# Recognition of a bacterial deoxyribonuclease by a helical minibinder

The target was a bacterial deoxyribonuclease, a DNA-cleaving enzyme, and the binder a helical protein of 71 residues. All structures and effects on binding described here came from computational prediction, not from experiment.

Target sequence: MTRINLVNPRELSDQHLVAEYREIFMVGSALQRSIKSKNWERTKEQLPKEFTLNIGHVKFFYNKGKYLHERYLDLINEMKSRGMRPDPERQFKKEQWPSDFYNDWEPNAKDIELIRKRIKEKINQKPTWYRWTKNQDGDSSGKTSESGLLL

Starting binder: MAGLTPRELESLAVVFADNLIEDVEDGEMTLEEFRRYLRWAAREFFGDKYPEVRERFERRVEEELRRRLGR

Predicted complex (target, then binder):
């Protein structure tokens, strides 16, 4: 299931960062498929009101296109700061959002807490697999062995 | 599909599988729904121009499913 992690992209592991970068476009694609479905009017009237991790997660964001657009830009900025090379031709598809669905949104403290807890649980399941490449901002690993994402 | 290294493909597949396989294990998603969702996601990630990359991604996610479910 697609997940928008809410937190500052700096907090994300390399793996979670890259995954969200790819997955965030699935929301707009899902919205377009929903708009074209015969159930759209019911779906539109029943959009989830609260952020959740799993069921309802994608539909919750259907009317938050501006938030997702700005989130995407934040993701690619963080990727660049880590020496990653996000595809410059991969642009947010604003045309997928009707104007009344292109809204901003601000996560509350409960939403942020929920995501941080889940991220911690995932990291603890594979504690040696996740990586945080940090040029100059890294803790004890302030250098990169090559021009890429490695450390 | 520019900029995706083999390491990034592996990372994407593992993270994707981590969350989706839990829905299968919890009974919230059937295996058929899982595979349909996987194919849709792979098309969104990689498009139609690089079927070999989509196939590799799908195969890697299926491998994680088999490993997690004991197959």
């Amino acid at each position: 299931m697609t997940r928008i992690n809410l937190v500052n992209p700096r907090e994300l592991s390399d793996q979670h960062l890259v995954a969200e970068y790819r997955e965030i476009f699935m929301v707009g694609s899902a919205l377009q498929r929903s708009i074209k479905s015969k159930n759209w009017e019911r779906t539109k009237e029943q959009l989830p009101k609260e952020f959740t991790l799993n069921i309802g997660h994608v539909k919750f964001f259907y009317n938050k296109g501006k938030y997702l657009h700005e989130r995407y830009l934040d993701l690619i900025n963080e990727m660049k700061s880590r020496g990653m090379r996000p595809d410059p031709e991969r642009q947010f598809k604003k045309e997928q959002w009707p104007s009344d669905f292109y809204n901003d949104w601000e996560p509350n403290a409960k939403d942020i807490e929920l995501i941080r807890k889940r991220i911690k649980e995932k990291i603890n399941q594979k504690p040696t697999w996740y990586r945080w490449t940090k040029n100059q901002d890294g803790d004890s690993s302030g250098k990169t062995s090559e021009s890429g994402l490695l450390l | 599909m520019a900029g995706l290294t083999p390491r990034e493909l592996e990372s994407l597949a593992v993270v994707f599988a981590d969350n989706l396989i839990e829905d299968v294990e919890d009974g919230e998603m059937t295996l058929e729904e899982f595979r349909r969702y996987l194919r849709w996601a792979a098309r969104e990630f990689f498009g139609d121009k690089y079927p070999e990359v989509r196939e590799r991604f799908e195969r890697r996610v299926e491998e994680e499913l088999r490993r997690r479910l004991g197959r």

The site combined helices and loops of the target, offering nonpolar surface at Ala19, Met26 and Trp129 and positive charge at Arg3, Arg118, Lys122 and Arg131. The binder met it mainly with its first two helices. Each mutant was made from, and compared with, the best design so far, called the incumbent.

## 1. Asp18 to Met

Introduced into the starting design, Asp18 to Met produced a large loss in predicted binding. Asp18, in the first helix, had shared a backbone hydrogen bond with target Lys122. The mutant could not be placed reliably on the target, so poor accommodation of the longer side chain was only an inference. Aspartate stayed.

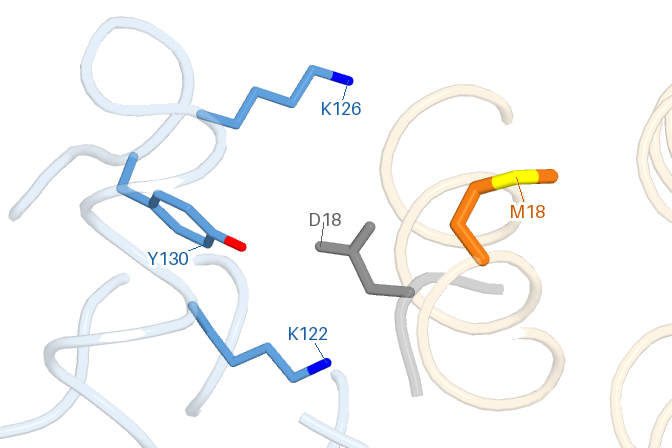
Asp18 to Met, with the old side chain in gray, the new in orange, and target Lys122, Lys126 and Tyr130 in blue. Throughout, dashed lines are the polar contacts of just the one model drawn; the text follows the consensus of the predictions, so the two can differ.

## 2. Ala41 to Tyr

With Ala41 changed to Tyr, the binder was predicted to hold the target about as tightly as before. This second-helix position still packed against target Met26 and added a hydrogen bond to target Glu23. Binder Tyr37 and Trp40 lost contacts, however, perhaps cancelling the benefit, and the mutation was not kept.

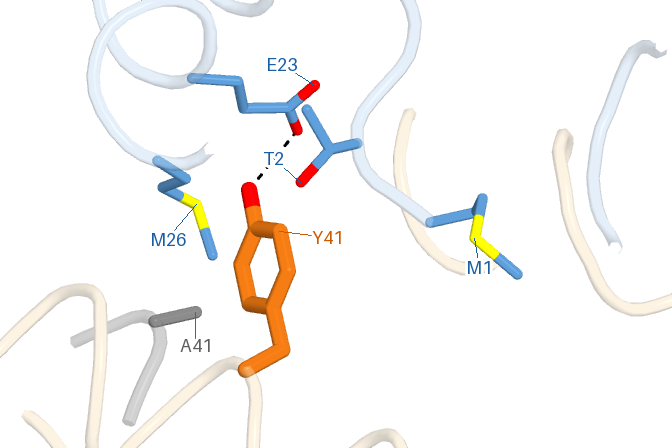
Ala41 to Tyr beside target Met1, Thr2, Glu23 and Met26.

## 3. Val15 to Ile, Phe16 to Tyr, Glu22 to Arg, Asp23 to Asn

Computed affinity fell sharply following Val15 to Ile, Phe16 to Tyr, Glu22 to Arg and Asp23 to Asn. No dependable complex emerged, and the set was dropped. Val15 had nestled among target Gln15, His16, Ala19 and Trp129, while Glu22 had formed salt bridges with target Arg118 and Lys122. Crowding and charge reversal were both plausible causes.

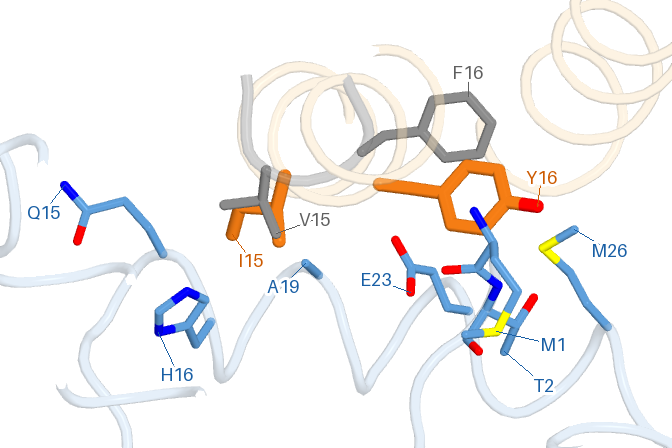
Val15 to Ile and Phe16 to Tyr, overlaid on the earlier pose near target Gln15, His16, Ala19 and Glu23.

## 4. Arg7 to Glu

In the Arg7 to Glu mutant, the modelled interaction was preserved. Arg7, early in the first helix, had lain against target Arg131 despite their like charges. Glutamate made no lasting contact, so relief of repulsion may have been offset by lost packing. The starting design remained the incumbent.

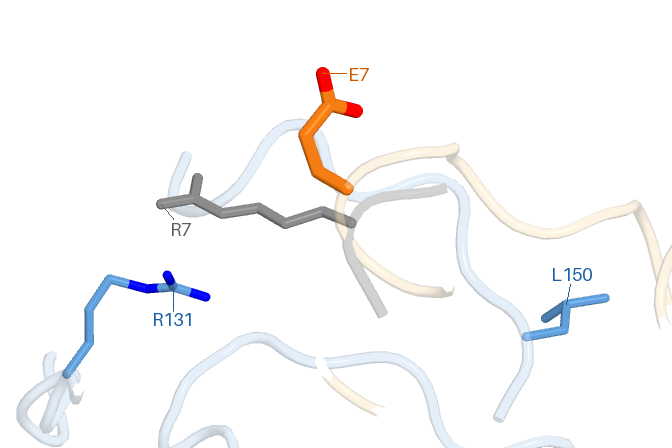
Arg7 to Glu with target Arg131 and Leu150.

## 5. Glu28 to Val, Tyr37 to Met, Trp40 to Phe, Glu44 to Tyr

The mutant combining Glu28 to Val, Tyr37 to Met, Trp40 to Phe and Glu44 to Tyr was the weaker predicted binder. Loop position 28 still met target Ile55, but the second helix lost its hydrogen bonds to target Thr2 and Ser29. Where Trp40 had covered target Met26, Ser29, Ala30 and Arg33, phenylalanine reached only Met26. These losses probably contributed, and the set was discarded.

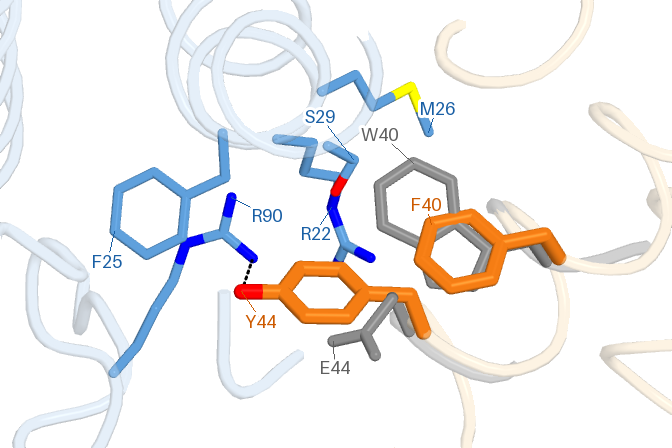
Trp40 to Phe and Glu44 to Tyr near target Phe25, Met26 and Ser29, with the old binder overlaid on the new pose.

## 6. Leu4 to Phe, Asp18 to Glu, Trp40 to Lys, Ala41 to Asn

Introduced together, Leu4 to Phe, Asp18 to Glu, Trp40 to Lys and Ala41 to Asn caused a steep loss in predicted binding. Trp40 and Ala41 had rested on target Met26, a nonpolar surface that lysine and asparagine might suit poorly. Lengthening residue 18 was another suspect, but without a trustworthy complex the cause remained open. The incumbent stood.

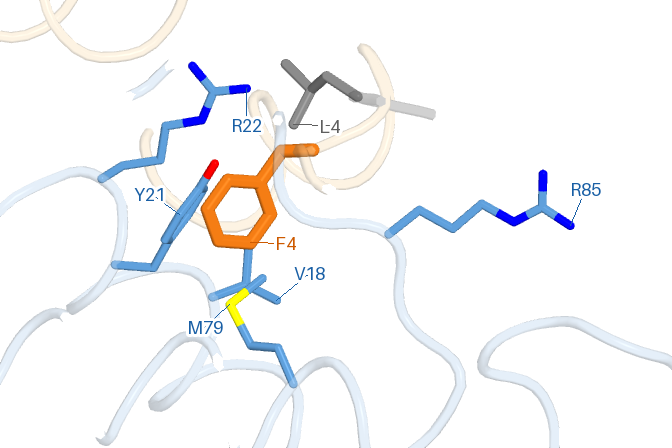
Leu4 to Phe, overlaid on the earlier pose near target Val18, Tyr21 and Arg22.

## 7. Asp26 to Arg

With Asp26 changed to Arg, the binder was predicted to bind more tightly and became the incumbent. The aspartate, late in the first helix, had no persistent partner, and the arginine lay near the similarly charged target Arg118. The contacts did not explain the gain.

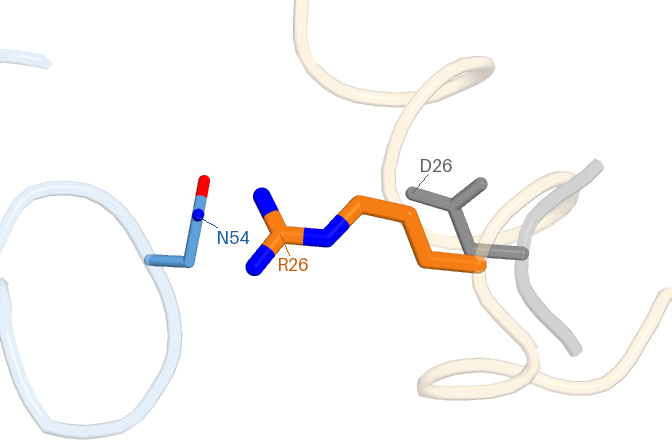
Asp26 to Arg with target Asn54.

## 8. Arg7 to Glu, Glu8 to Ile, Ser11 to Trp, Phe45 to Gln

Predicted affinity rose greatly following Arg7 to Glu, Glu8 to Ile, Ser11 to Trp and Phe45 to Gln, and all were carried forward. Ser11 had met only target Trp129, whereas the broad indole spread across target Asp14, Gln15, Val18 and Arg131. Glu7 formed a salt bridge with that arginine, and Ile8 grazed target Val18. Gln45 packed less than phenylalanine but retained the backbone hydrogen bond with target Arg22. Added burial and charge pairing plausibly outweighed the loss of binder Tyr37's hydrogen bonds, although no single mutation could be credited.

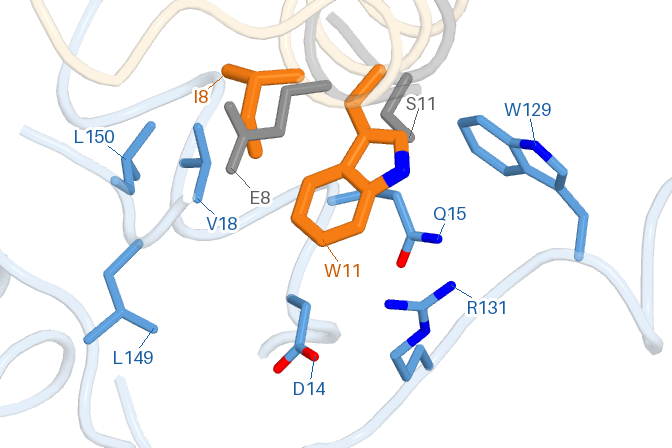
Ser11 to Trp and Glu8 to Ile with target Asp14, Gln15, Val18, Trp129 and Arg131.

## 9. Ile8 to Tyr, Trp11 to Gln, Glu22 to Gln, Glu44 to Ser

In the mutant bearing Ile8 to Tyr, Trp11 to Gln, Glu22 to Gln and Glu44 to Ser, the computed interaction was greatly weakened. Gln11 no longer covered target Asp14 or Val18, binder positions 7 and 22 lost their salt bridges, and the short Ser44 lacked the hydrogen bond to target Ser29. New packing of Tyr8 against target Leu151 apparently could not compensate. None was kept.

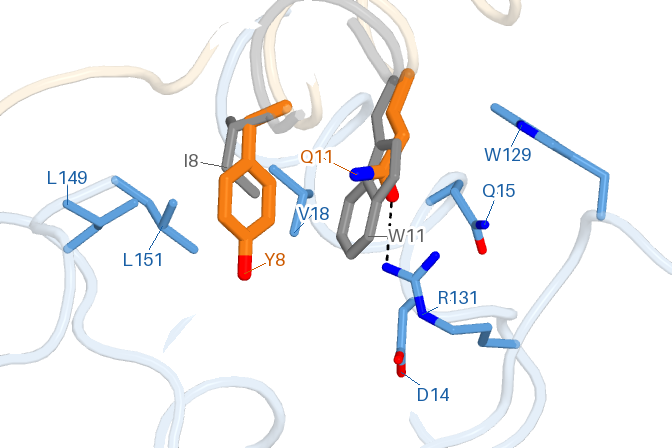
Trp11 to Gln and Ile8 to Tyr with target Gln15, Trp129, Arg131 and Leu151.

## 10. Asp18 to Ala

Built from the incumbent, the Asp18 to Ala mutant was predicted to be neither stronger nor weaker. Alanine gave up a salt bridge with target Lys122 but kept the packing and backbone hydrogen bond there, suggesting that the charge was dispensable. The incumbent retained aspartate.

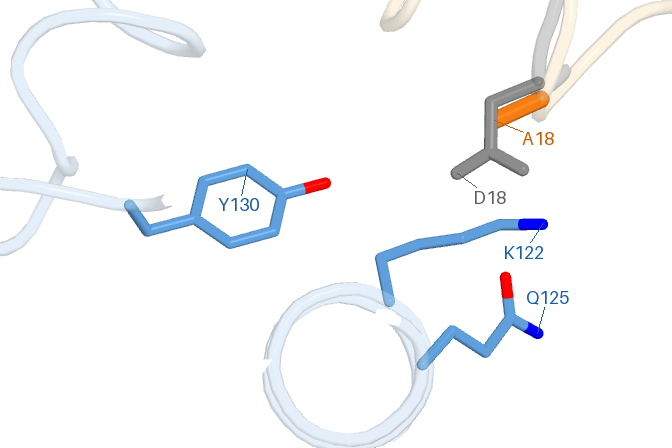
Asp18 to Ala with target Lys122, Gln125 and Tyr130.

## 11. Phe16 to Asn

Introduced into the incumbent, Phe16 to Asn produced a loss in modelled binding and was rejected. The phenylalanine had only brushed target Glu23, whereas asparagine hydrogen-bonded to it and to the backbone of target Met1. The new bonds left the loss unexplained; possibly the ring supported the binder's own fold.

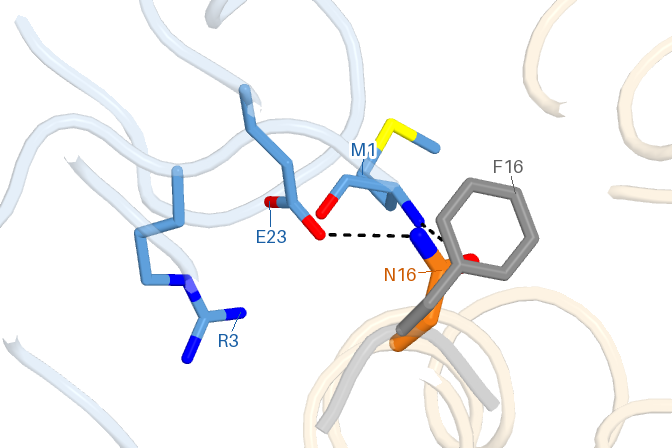
Phe16 to Asn with target Met1, Arg3 and Glu23.

## 12. Leu20 to Ile

With Leu20 changed to Ile, the binder was expected to bind much like the incumbent. Both isomers only skimmed target Met1 from the first helix. Binder Asp18 gained hydrogen bonds with target Arg118 and Tyr130 to no evident benefit, and leucine stayed.

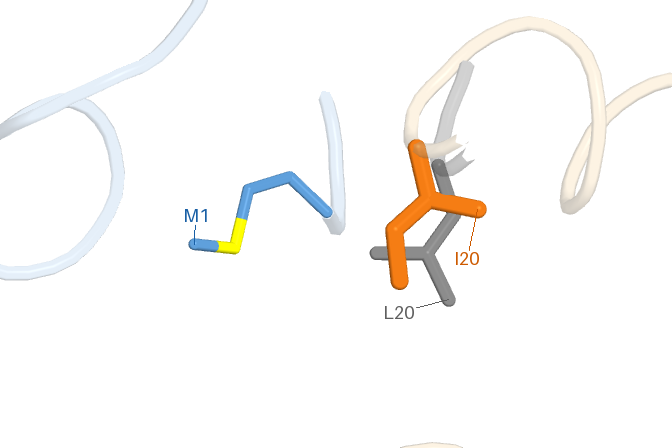
Leu20 to Ile beside target Met1.

## 13. Asp18 to Phe

Computed affinity dropped steeply following Asp18 to Phe, which was discarded. The contacts with target Lys122 vanished, and the binder sat differently on the target. Since alanine had been tolerated and methionine had not, nonpolar bulk seemed a likelier cause than loss of charge.

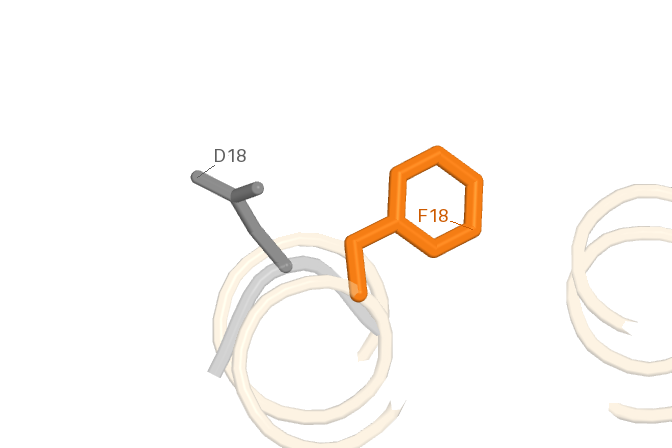
Asp18 to Phe, with the old binder overlaid on the new pose and no target residue near enough to draw.

## 14. Ala2 to Phe

In the Ala2 to Phe mutant, the predicted interaction was essentially unchanged. This residue in the binder's N-terminal loop traded a glancing contact with target Leu151 for one with Leu150, probably burying little of the ring. It was not adopted.

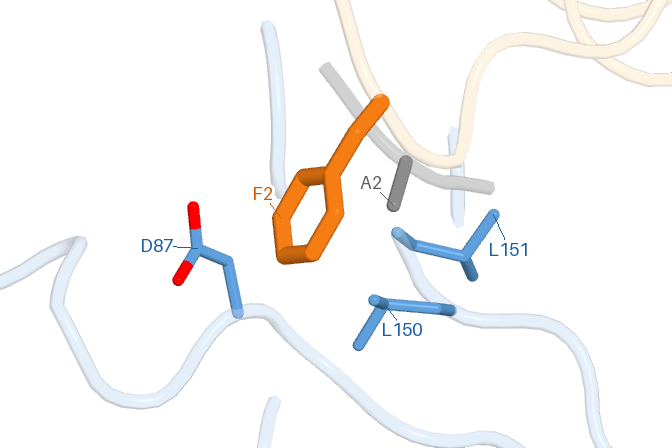
Ala2 to Phe with target Asp87, Leu150 and Leu151.

## 15. Met1 to Tyr, Glu10 to Met, Glu22 to Asp, Asp23 to Thr

The mutant built with Met1 to Tyr, Glu10 to Met, Glu22 to Asp and Asp23 to Thr roughly matched the incumbent in predicted binding and did not replace it. Binder positions 1 and 10 stayed peripheral, and Thr23 leaned on target Met1. Asp22 kept the salt bridges to target Arg118 and Lys122, suggesting that a shorter acid could serve.

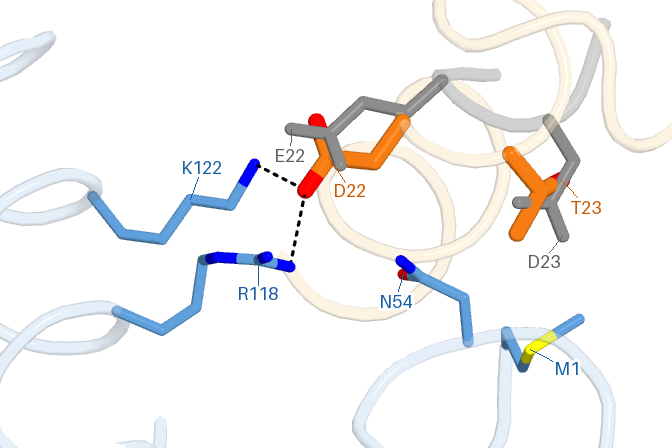
Glu22 to Asp and Asp23 to Thr with target Met1, Asn54, Arg118 and Lys122.

## 16. Glu7 to Asp, Ile8 to Arg, Val15 to Phe, Asp23 to Ala

Introduced together, Glu7 to Asp, Ile8 to Arg, Val15 to Phe and Asp23 to Ala produced a large loss in computed binding. The binder shifted: position 7 lost its salt bridge to target Arg131, position 15 left target Trp129, and binder Leu12 left target Ala19. The phenyl ring may have overfilled valine's niche, though its effect was not isolated. The incumbent stood.

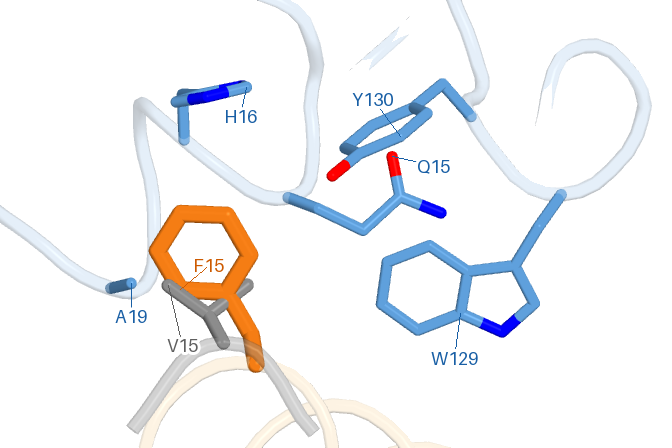
Val15 to Phe among target Gln15, His16, Ala19, Trp129 and Tyr130.

## 17. Ala2 to Ser, Glu7 to Arg, Trp11 to Ser, Asn19 to Asp

Carrying Ala2 to Ser, Glu7 to Arg, Trp11 to Ser and Asn19 to Asp, the binder was predicted to bind more loosely. The indole's broad packing disappeared, and Arg7 again faced target Arg131. New salt bridges, from Arg7 to target Glu146 and from Asp19 to target Arg3, seemingly fell short of repaying this. The set was dropped.

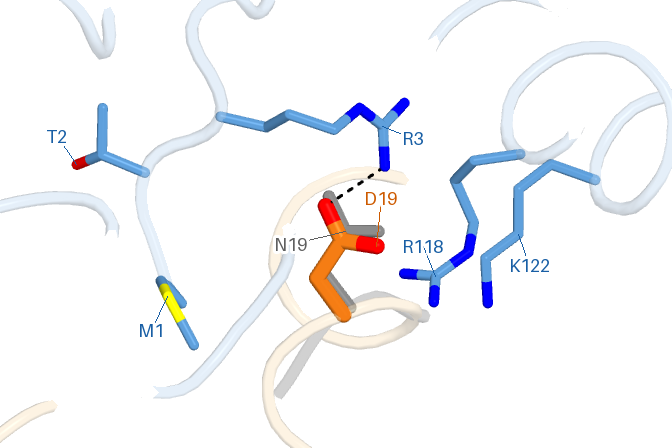
Asn19 to Asp with target Met1, Thr2, Arg3, Arg118 and Lys122.

## 18. Phe34 to Ala

Predicted affinity increased following Phe34 to Ala, and this mutant became the incumbent. Neither side chain at this second-helix position engaged the target consistently. Elsewhere, binder Glu22 gained a salt bridge to target Arg3 and a hydrogen bond to target Asn54, and binder Asp23 bonded to the backbone of target Met1, while binder Ala41 left target Met26. The effect was presumably indirect, perhaps a resettling of the helices.

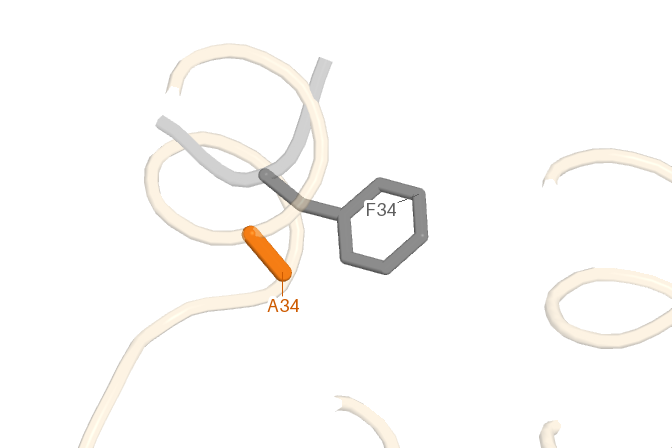
Phe34 to Ala, with no target residue near enough to draw.

## 19. Ile8 to Glu

In the Ile8 to Glu mutant, the modelled interaction was maintained. The side chain moved from target Leu151 to target Val18, suggesting that this position did not require a hydrophobic residue. Isoleucine was retained.

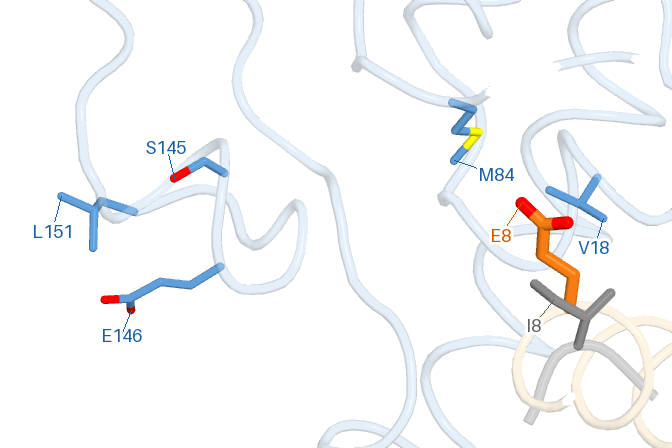
Ile8 to Glu with target Val18, Met84, Ser145, Glu146 and Leu151.

## The resulting interface

The best design was mutant 18, predicted to bind far better than the start. It carried Arg7 to Glu, Glu8 to Ile, Ser11 to Trp, Asp26 to Arg, Phe34 to Ala and Phe45 to Gln.

Final binder: MAGLTPEILEWLAVVFADNLIEDVERGEMTLEEARRYLRWAAREQFGDKYPEVRERFERRVEEELRRRLGR

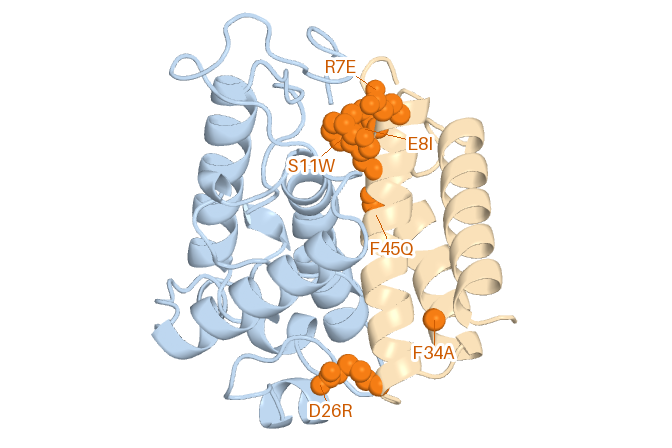
The final complex, with the target in pale blue, the binder in pale orange, and side chains differing from the start as orange spheres.

On the binder's first helix, the predictions favored a broad aromatic at 11 over target Gln15, Val18 and Arg131, with Leu12 and a compact Val15 against target Ala19. They favored acids facing the basic residues: glutamate at 7 for target Arg131, and either acid at 22 for target Arg118 and Lys122. On the second helix they favored Tyr37 at the target's N-terminus, with Trp40 and Glu44 over target Met26 and Ser29. These preferences rested largely on contacts and combined mutations.

Single mutations supported aspartate or alanine at binder position 18, phenylalanine over asparagine at 16, and Arg26 and Ala34, although neither of those made an attractive contact itself. The predictions argued against nonpolar bulk at 18 and, less directly, against enlarging Val15, shrinking either tryptophan or removing the negative charge at 22.